The site on the partitioning protein from Pseudomonadaceae posed a mixed chemical problem. Its strands, loops and helical segments placed aromatic and aliphatic side chains among amides, hydroxyls and charges, so a binder had to cover nonpolar surface without leaving polar groups stripped of water and unpaired.

Target sequence: MNTAAFASVAAYLLAMAVTAPEPVGLTVGVTTIVDVQQHYTIIDRIGTSYTGGPVLNLSEWEINIDGVTDIQLAFNAEGILDVATVKADKLHLDEVLNGLSNQLQISADQSSLGFENVTFMSGTIEVVVESHPLDPQFTVNYISAGFKHARIQAQRQYA

Starting 64-residue minibinder: GRIVAYEYRLGPFLDIYFFYDEDEDPDVFREKYFDELKENYPDYFKDDEEIDLFLDYILERLRN

The two are predicted to dock like this:
């Protein structure tokens, strides 16, 4: 249990989308791996991102926001955060979607049959909210333009 | 027949592409992709029911 019980999942996820407020400090395109190493507990290195840096899993205990269940970060070769992936309790999904819709432009909505898949744009950053009907959690992905380009190039190798 | 493609973003790392022949029986499409999803994406689909629901969703998107 953390003392940030008044800090909500929706407020956190909205802040990450528009400009992360202090002290949470995870801003795609800005936050460095050194920043993360200094302020968070890394529990696992999962792999290497398409842009050449590590993919890390953070301890949700250090995030200190009730309802956030997983955070994964992908960095480029320069150590800049390219992707942040946050999983949260689906209880908060509607509030997050409403909050993002009030502040950001929807660029795509592929929601139907109990699946949510909504893409918002914050400048050059894509914010993708994804929910599956049987999963008690949902996911928000914060994706830089640089990672987006690298992913397209990597996927051409599958053809 | 004419091939229709649908792109789905699966997490931050990969877009999955579904290719559907408009003349093909949807059950053939389901059987083909069920095995692929189960074998190649176990971290995203916990059980057969999730895969079945997801393929219902994909087929609905392909028709619209």
């Amino acid at each position: 249990m953390n003392t940030a019980a008044f800090a909500s999942v929706a407020a956190y996820l909205l802040a990450m989308a528009v400009t992360a407020p202090e002290p949470v400090g995870l801003t795609v395109g800005v936050t460095t791996i050194v920043d993360v190493q200094q302020h968070y507990t890394i529990i696992d290195r999962i792999g290497t991102s398409y842009t050449g840096g590590p993919v890390l899993n953070l301890s949700e205990w250090e995030i200190n926001i009730d309802g956030v269940t997983d955070i994964q970060l992908a960095f480029n070769a320069e150590g800049i955060l390219d992707v942040a992936t946050v999983k949260a309790d689906k209880l908060h999904l509607d509030e997050v979607l409403n909050g993002l819709s009030n502040q950001l432009q929807i660029s795509a909505d592929q929601s139907s049959l109990g699946f949510e898949n909504v893409t918002f744009m914050s400048g050059t950053i894509e914010v993708v909210v994804e929910s599956h009907p049987l999963d008690p959690q949902f996911t928000v992905n914060y994706i830089s333009a640089g990672f987006k380009h690298a992913r397209i190039q990597a996927q051409r190798q599958y053809a | 027949g004419r091939i229709v493609a649908y792109e789905y973003r699966l997490g931050p790392f990969l877009d999955i592409y579904f290719f559907y022949d408009e003349d093909e029986d949807p059950d053939v499409f389901r059987e083909k992709y069920f095995d692929e999803l189960k074998e190649n994406y176990p971290d995203y689909f916990k059980d057969d029911e999730e895969i079945d629901l997801f393929l219902d969703y994909i087929l609905e998107r392909l028709r619209n």

All structures and binding effects described here were computed, not measured. At each step, a script introduced mutations into the parent, meaning the best binder design up to that point.

## Step 1: Glu50Met and Phe54Leu

Both mutations fell in the binder's second helix. The starting design could not be placed reliably on the target, so the old residues had no assignable contacts. Judged against this parent, the pair conferred greatly improved predicted binding and was carried forward.

Met50 lay against target His132 and Leu134, with its backbone hydrogen-bonded to His132, while Leu54 met target Phe115. A better-matched nonpolar face probably helped, although neither mutation was tested alone.

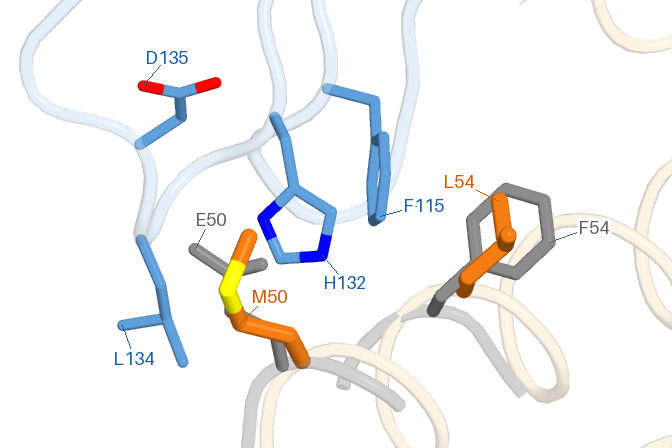
Glu50Met and Phe54Leu, with old side chains in gray, new ones in orange, and target Phe115, His132, Leu134 and Asp135 in blue. These views use one predicted model apiece and draw its polar contacts as dashes; the text counts only contacts that most of the models share.

## Step 2: Glu49Asp and Tyr57Gly

In the same helix, Glu49 touched target Leu134. Tyr57 rested on target Phe115 and hydrogen-bonded to target Asn117 and the backbone of Gln110. The variant's predicted affinity sank far below the parent's, and it was discarded.

No dependable binding mode remained. Glycine removed the ring and hydroxyl and tends to loosen helices, making it the likelier cause, although Asp49 may have contributed.

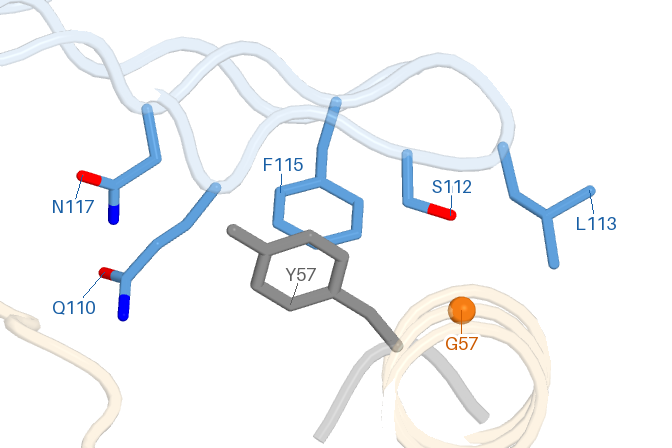
Tyr57Gly beside target Gln110, Phe115 and Asn117.

## Step 3: Leu54Glu and Tyr57Ile

These mutations replaced two helix residues that both contacted target Phe115. The predicted binding outlook was strongly negative, and the parent was retained.

The variant had no trustworthy placement. A carboxylate beside the target's aromatic ring, the loss of tyrosine's hydrogen bonds, or both could have been responsible.

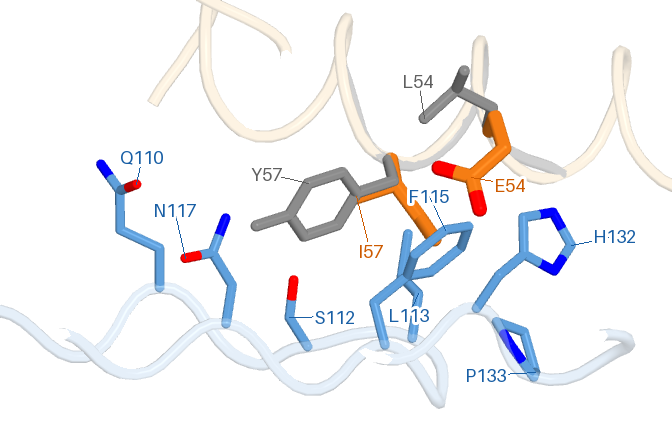
Leu54Glu and Tyr57Ile laid onto the parent's pose, near target Gln110, Phe115, Asn117 and His132.

## Step 4: Tyr57Leu

Here the tyrosine that reached target Gln110, Phe115 and Asn117 was changed alone. If tested, Tyr57Leu would be expected to come out far behind the parent, and it was not kept.

Again, no reliable complex emerged. Leucine is nonpolar and suits helices, so the position apparently required more: an aromatic ring, its hydroxyl, or both.

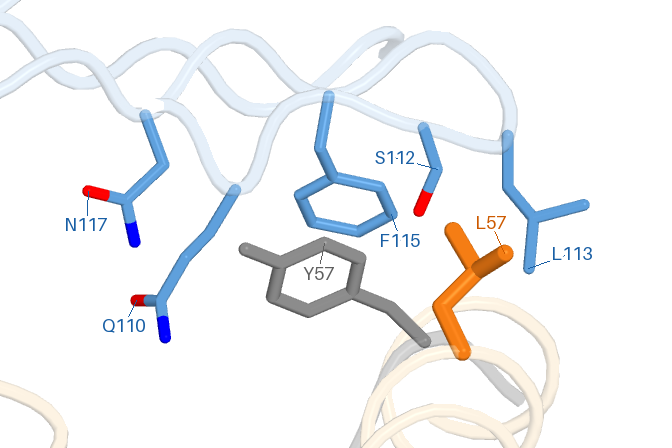
Tyr57Leu superimposed on the parent's pose, with target Gln110, Phe115 and Asn117.

## Step 5: Asp15Leu

Asp15, in the binder's second strand, formed a salt bridge with target Arg151. Relative to the parent, Asp15Leu conferred essentially no change in predicted binding and was not adopted.

Leu15 touched target Tyr50 and Arg151, while binder Glu7 and Phe19 gained contacts with target Arg151 and Tyr158, respectively. The added packing may have offset the lost charge pair.

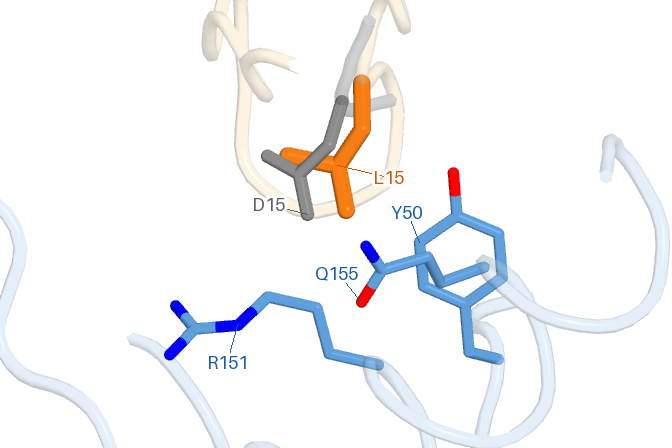
Asp15Leu with target Tyr50, Arg151 and Gln155.

## Step 6: Glu49Phe

Glu49 leaned on target Leu134 from the second helix. The Glu49Phe variant's modelled affinity fell below the parent's, so glutamate stayed.

Phe49 touched the same leucine, and binder Arg9 gained contact with target Arg151. These contacts did not explain the decline.

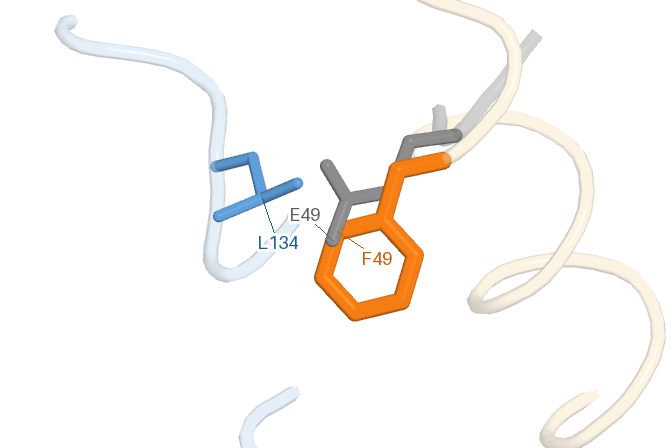
Glu49Phe next to target Leu134.

## Step 7: Leu14Met and Tyr57Phe

Leu14, in the second strand, only grazed target Tyr50, whereas Tyr57 engaged target Gln110, Phe115 and Asn117. The computed outlook for the pair was negative, and both were dropped.

Met14 made no persistent contact. Phe57 still met target Phe115 but lacked the hydrogen bonds, and binder Arg9 gained a salt bridge to target Glu130. The ring plausibly preserved the pose while the missing hydroxyl carried a cost, though Met14 could have shared the blame.

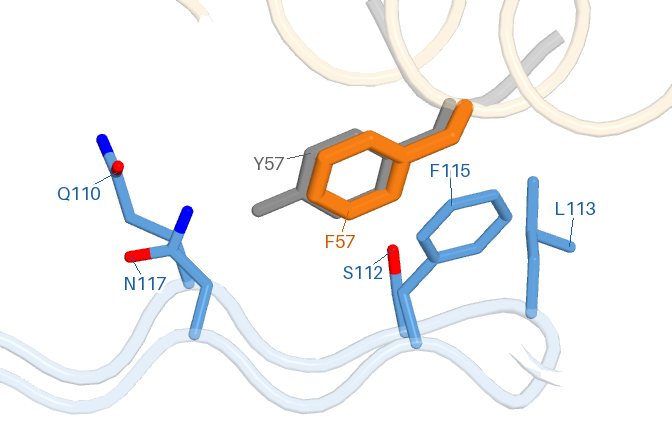
Tyr57Phe facing target Gln110, Phe115 and Asn117.

## Step 8: Asp15Ser

This mutation removed the strand carboxylate paired with target Arg151. In a test, Asp15Ser would be expected to finish about level with the parent, which was retained.

Ser15 had no lasting target contact, while binder Glu7 gained packing against target Arg151. Together with Asp15Leu, this suggested that the aspartate's salt bridge was dispensable in this parent.

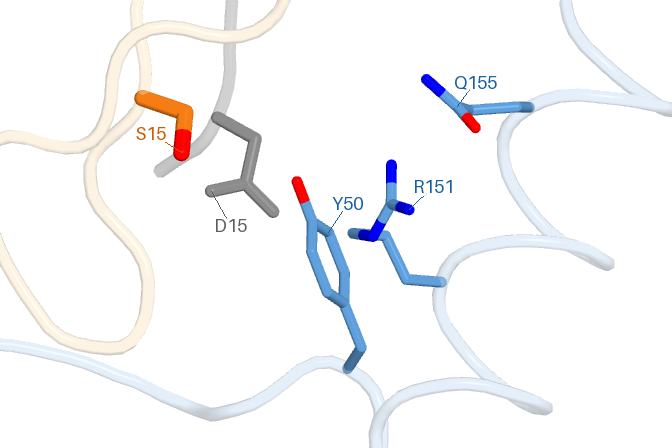
Asp15Ser near target Tyr50, Arg151 and Gln155.

## Step 9: Tyr6Arg

Tyr6, in the first strand, hydrogen-bonded to target Gln110. Compared with the parent, Tyr6Arg left predicted binding about the same and was not carried forward.

Arg6 found no regular partner, and binder Arg61 lost its contact with target Gln110. Both lost interactions therefore seemed minor.

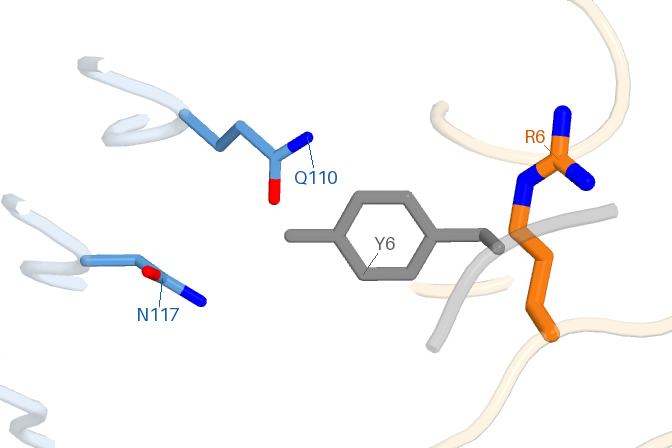
Tyr6Arg with target Gln110 and Asn117.

## Step 10: Tyr17Ser

Tyr17, in the second strand, lay against target Gln155. The Tyr17Ser variant's predicted affinity rose above the parent's, and it became the new parent.

Ser17 did not consistently reach the target. Binder Glu7 lost its salt bridge to target Arg151, while binder Arg9 gained one to target Glu130. Removing the bulky ring may have let the strands settle more favorably, although the same new bridge had not sufficed in step 7.

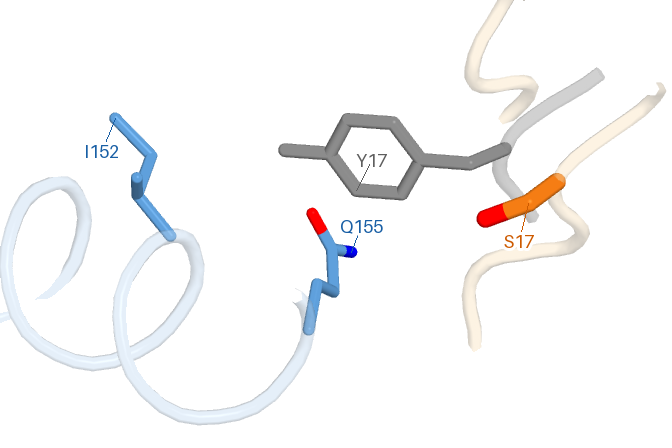
Tyr17Ser beside target Ile152 and Gln155.

## Step 11: Pro42Gly and Met50Asp

Pro42 occupied a binder loop without sustained target contact, while Met50 sat against target His132 and Leu134. The predicted outlook was strongly negative, and the pair was rejected.

The binding mode became uncertain. A short, charged side chain probably suited the surface around target Leu134 poorly, but added loop flexibility from glycine could also have mattered.

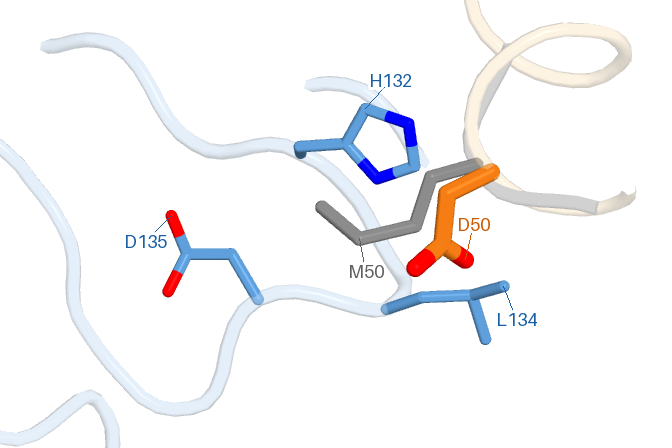
Met50Asp laid onto the parent's pose, with target His132, Leu134 and Asp135.

## Step 12: Leu53Ala

Leu53, in the second helix, spanned target Phe115, His132 and Leu134. If assayed, Leu53Ala would be expected to roughly match the parent, and leucine was kept.

Ala53 retained only the contact with target Phe115. Despite its central location, leucine's extra bulk apparently contributed little.

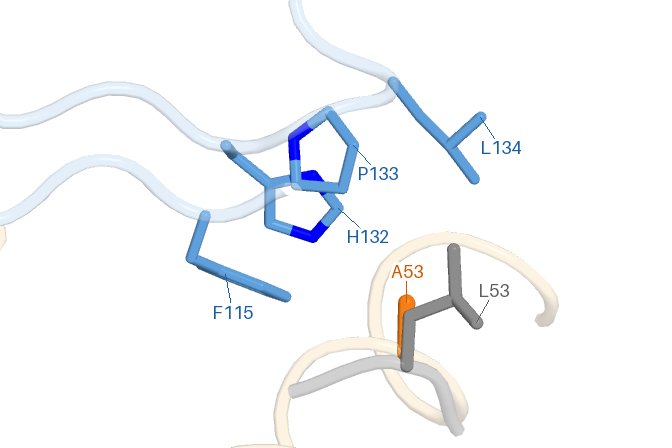
Leu53Ala among target Phe115, His132, Pro133 and Leu134.

## Step 13: Arg61Glu

Arg61, late in the second helix, touched target Gln110. Judged against the parent, the charge reversal conferred diminished predicted binding and was discarded.

Glu61 hydrogen-bonded to target Gln110, and binder Phe13 gained contact with target Thr48. However, binder Tyr6 lost its hold on that glutamine, and binder Arg9 lost its bridge to target Glu130. Together, these losses may have outweighed the gains.

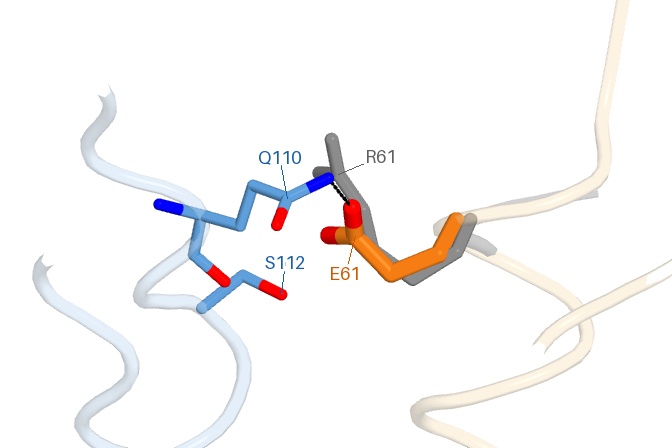
Arg61Glu near target Gln110 and Ser112.

## Step 14: Phe13Ile and Glu60Asp

Phe13, in a binder loop, touched target Val55 and bonded through its backbone to target Tyr50. Glu60, in the second helix, hydrogen-bonded to target Ser112 and contacted Leu113. The variant's computed affinity climbed above the parent's, and both mutations were kept.

Both new residues preserved those interactions, and Ile13 added packing against target Gly47 and Tyr50, while binder Tyr6 lost packing against target Gln110. A closer loop fit was plausible, but could not be separated from the effect of shortening the acid.

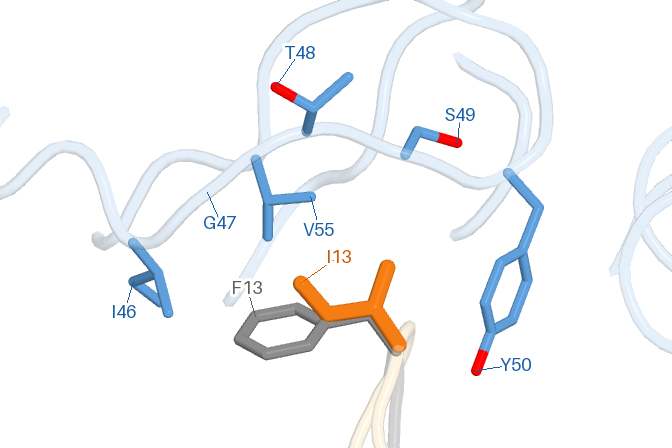
Phe13Ile with target Gly47, Tyr50 and Val55.

## Step 15: Ile13Ser

Ile13 contacted target Gly47, Tyr50 and Val55 from the loop. The predicted binding outlook for Ile13Ser was positive, and it was carried forward.

Ser13 nestled against target Ser49 and Phe147 and hydrogen-bonded to the backbone of target Tyr50. Binder Asp15 gained packing and a backbone hydrogen bond with that tyrosine, and binder Glu7 met target Gln155. The small polar side chain probably let the loop and adjoining strand approach more closely.

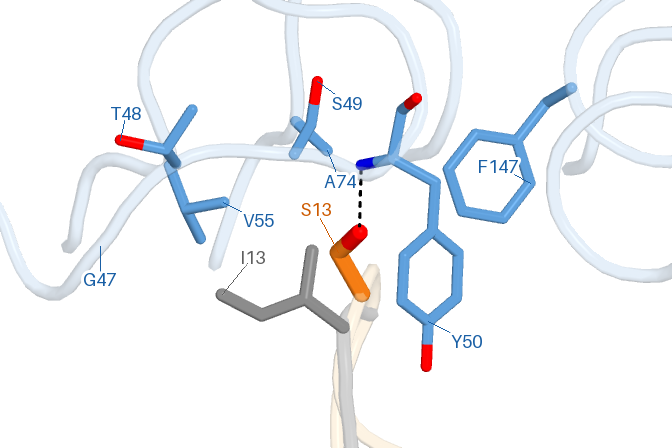
Ile13Ser among target Ser49, Tyr50, Val55 and Phe147.

## Step 16: Ser13Thr

This mutation added a methyl group to the serine that adjoined target Ser49, Tyr50 and Phe147. If tested, Ser13Thr would be expected to trail the parent, so serine remained.

Thr13 touched target Val55 and bonded through its own backbone to target Tyr50, as phenylalanine and isoleucine had. Binder Asp15 lost its packing and backbone bond with that tyrosine. Even a small branch seemed to prevent the arrangement that serine allowed.

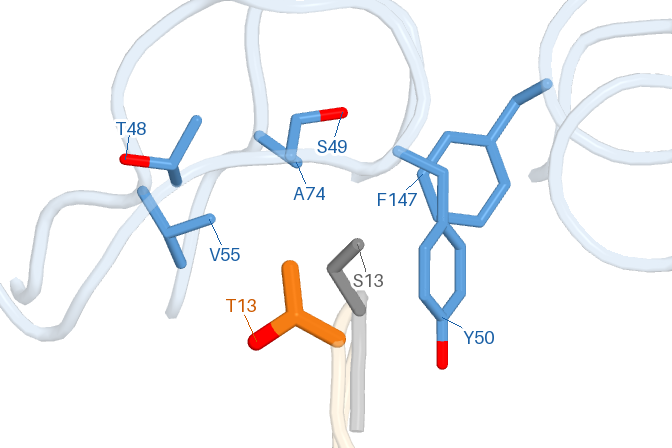
Ser13Thr beside target Ser49, Tyr50, Val55 and Phe147.

## Step 17: Tyr8Phe and Ser13Arg

Tyr8, in the first strand, brushed target Phe115 and His132, while Ser13 engaged target Ser49, Tyr50 and Phe147. Against the parent, the pair conferred greatly diminished predicted binding and was rejected.

Phe8 rested on target Phe115, and Arg13 touched target Val55 and bonded to the backbone of target Thr48. Binder Glu7, Arg9 and Tyr44 gained polar links to target Arg151, Glu130 and Asp135, respectively, but binder Asp15 again lost its packing and backbone bond with target Tyr50. Bulk at position 13 was a likely cause, although Tyr8Phe was not isolated.

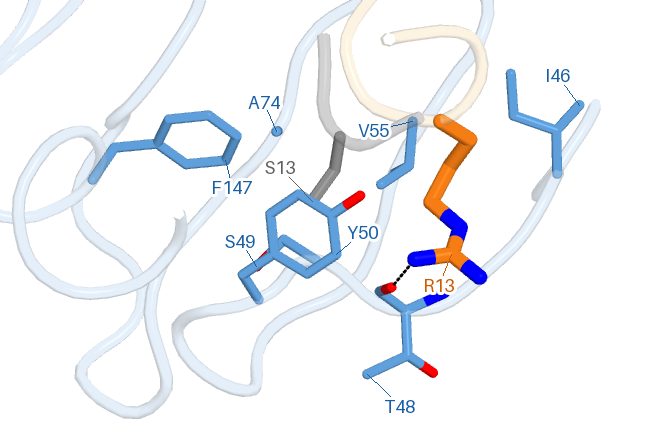
Ser13Arg with target Thr48, Tyr50, Val55 and Phe147.

## The resulting design and the site's preferences

The best design arose in step 15 and was predicted to bind far better than the start. It carried Phe13Ser, Tyr17Ser, Glu50Met, Phe54Leu and Glu60Asp.

Final sequence: GRIVAYEYRLGPSLDISFFYDEDEDPDVFREKYFDELKENYPDYFKDDEMIDLLLDYILDRLRN

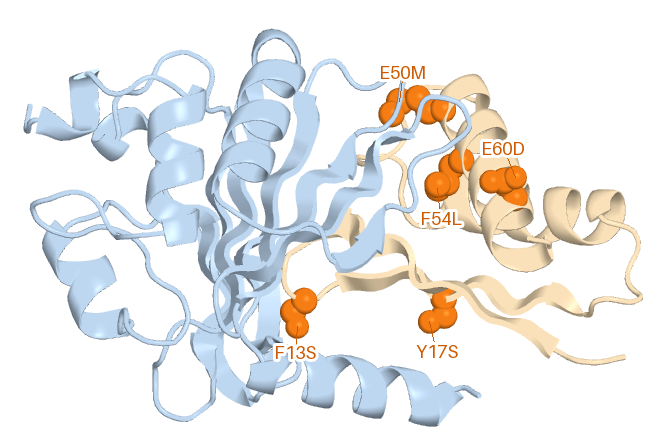
The final complex, with the target in pale blue, the binder in pale orange and side chains that differ from the start as orange spheres.

The predictions favored a binder helix presenting nonpolar Met50 and Leu54 to target His132, Leu134 and Phe115. They also favored tyrosine at binder position 57, with its ring on target Phe115 and its hydroxyl reaching target Gln110 and Asn117. Farther along, binder Asp60 met target Ser112 and Leu113.

In the binder's strands and loop, they favored serine over tyrosine at 17, and over every larger residue tried at 13, where it bonded to the backbone of target Tyr50. Binder Arg9 paired with target Glu130, binder Pro12 covered target Gln72, Val83 and Thr85, and binder Phe19 met target Tyr158 and Ala159, although these positions were never varied. Binder positions 6, 15 and 53 tolerated the substitutions tried in earlier parents.

The predictions disfavored replacing binder Tyr57, especially with a nonaromatic residue, enlarging Ser13, and introducing Phe49 or Glu61. Acidic residues at binder positions 50 and 54 also appeared best avoided, though that evidence came only from paired mutations.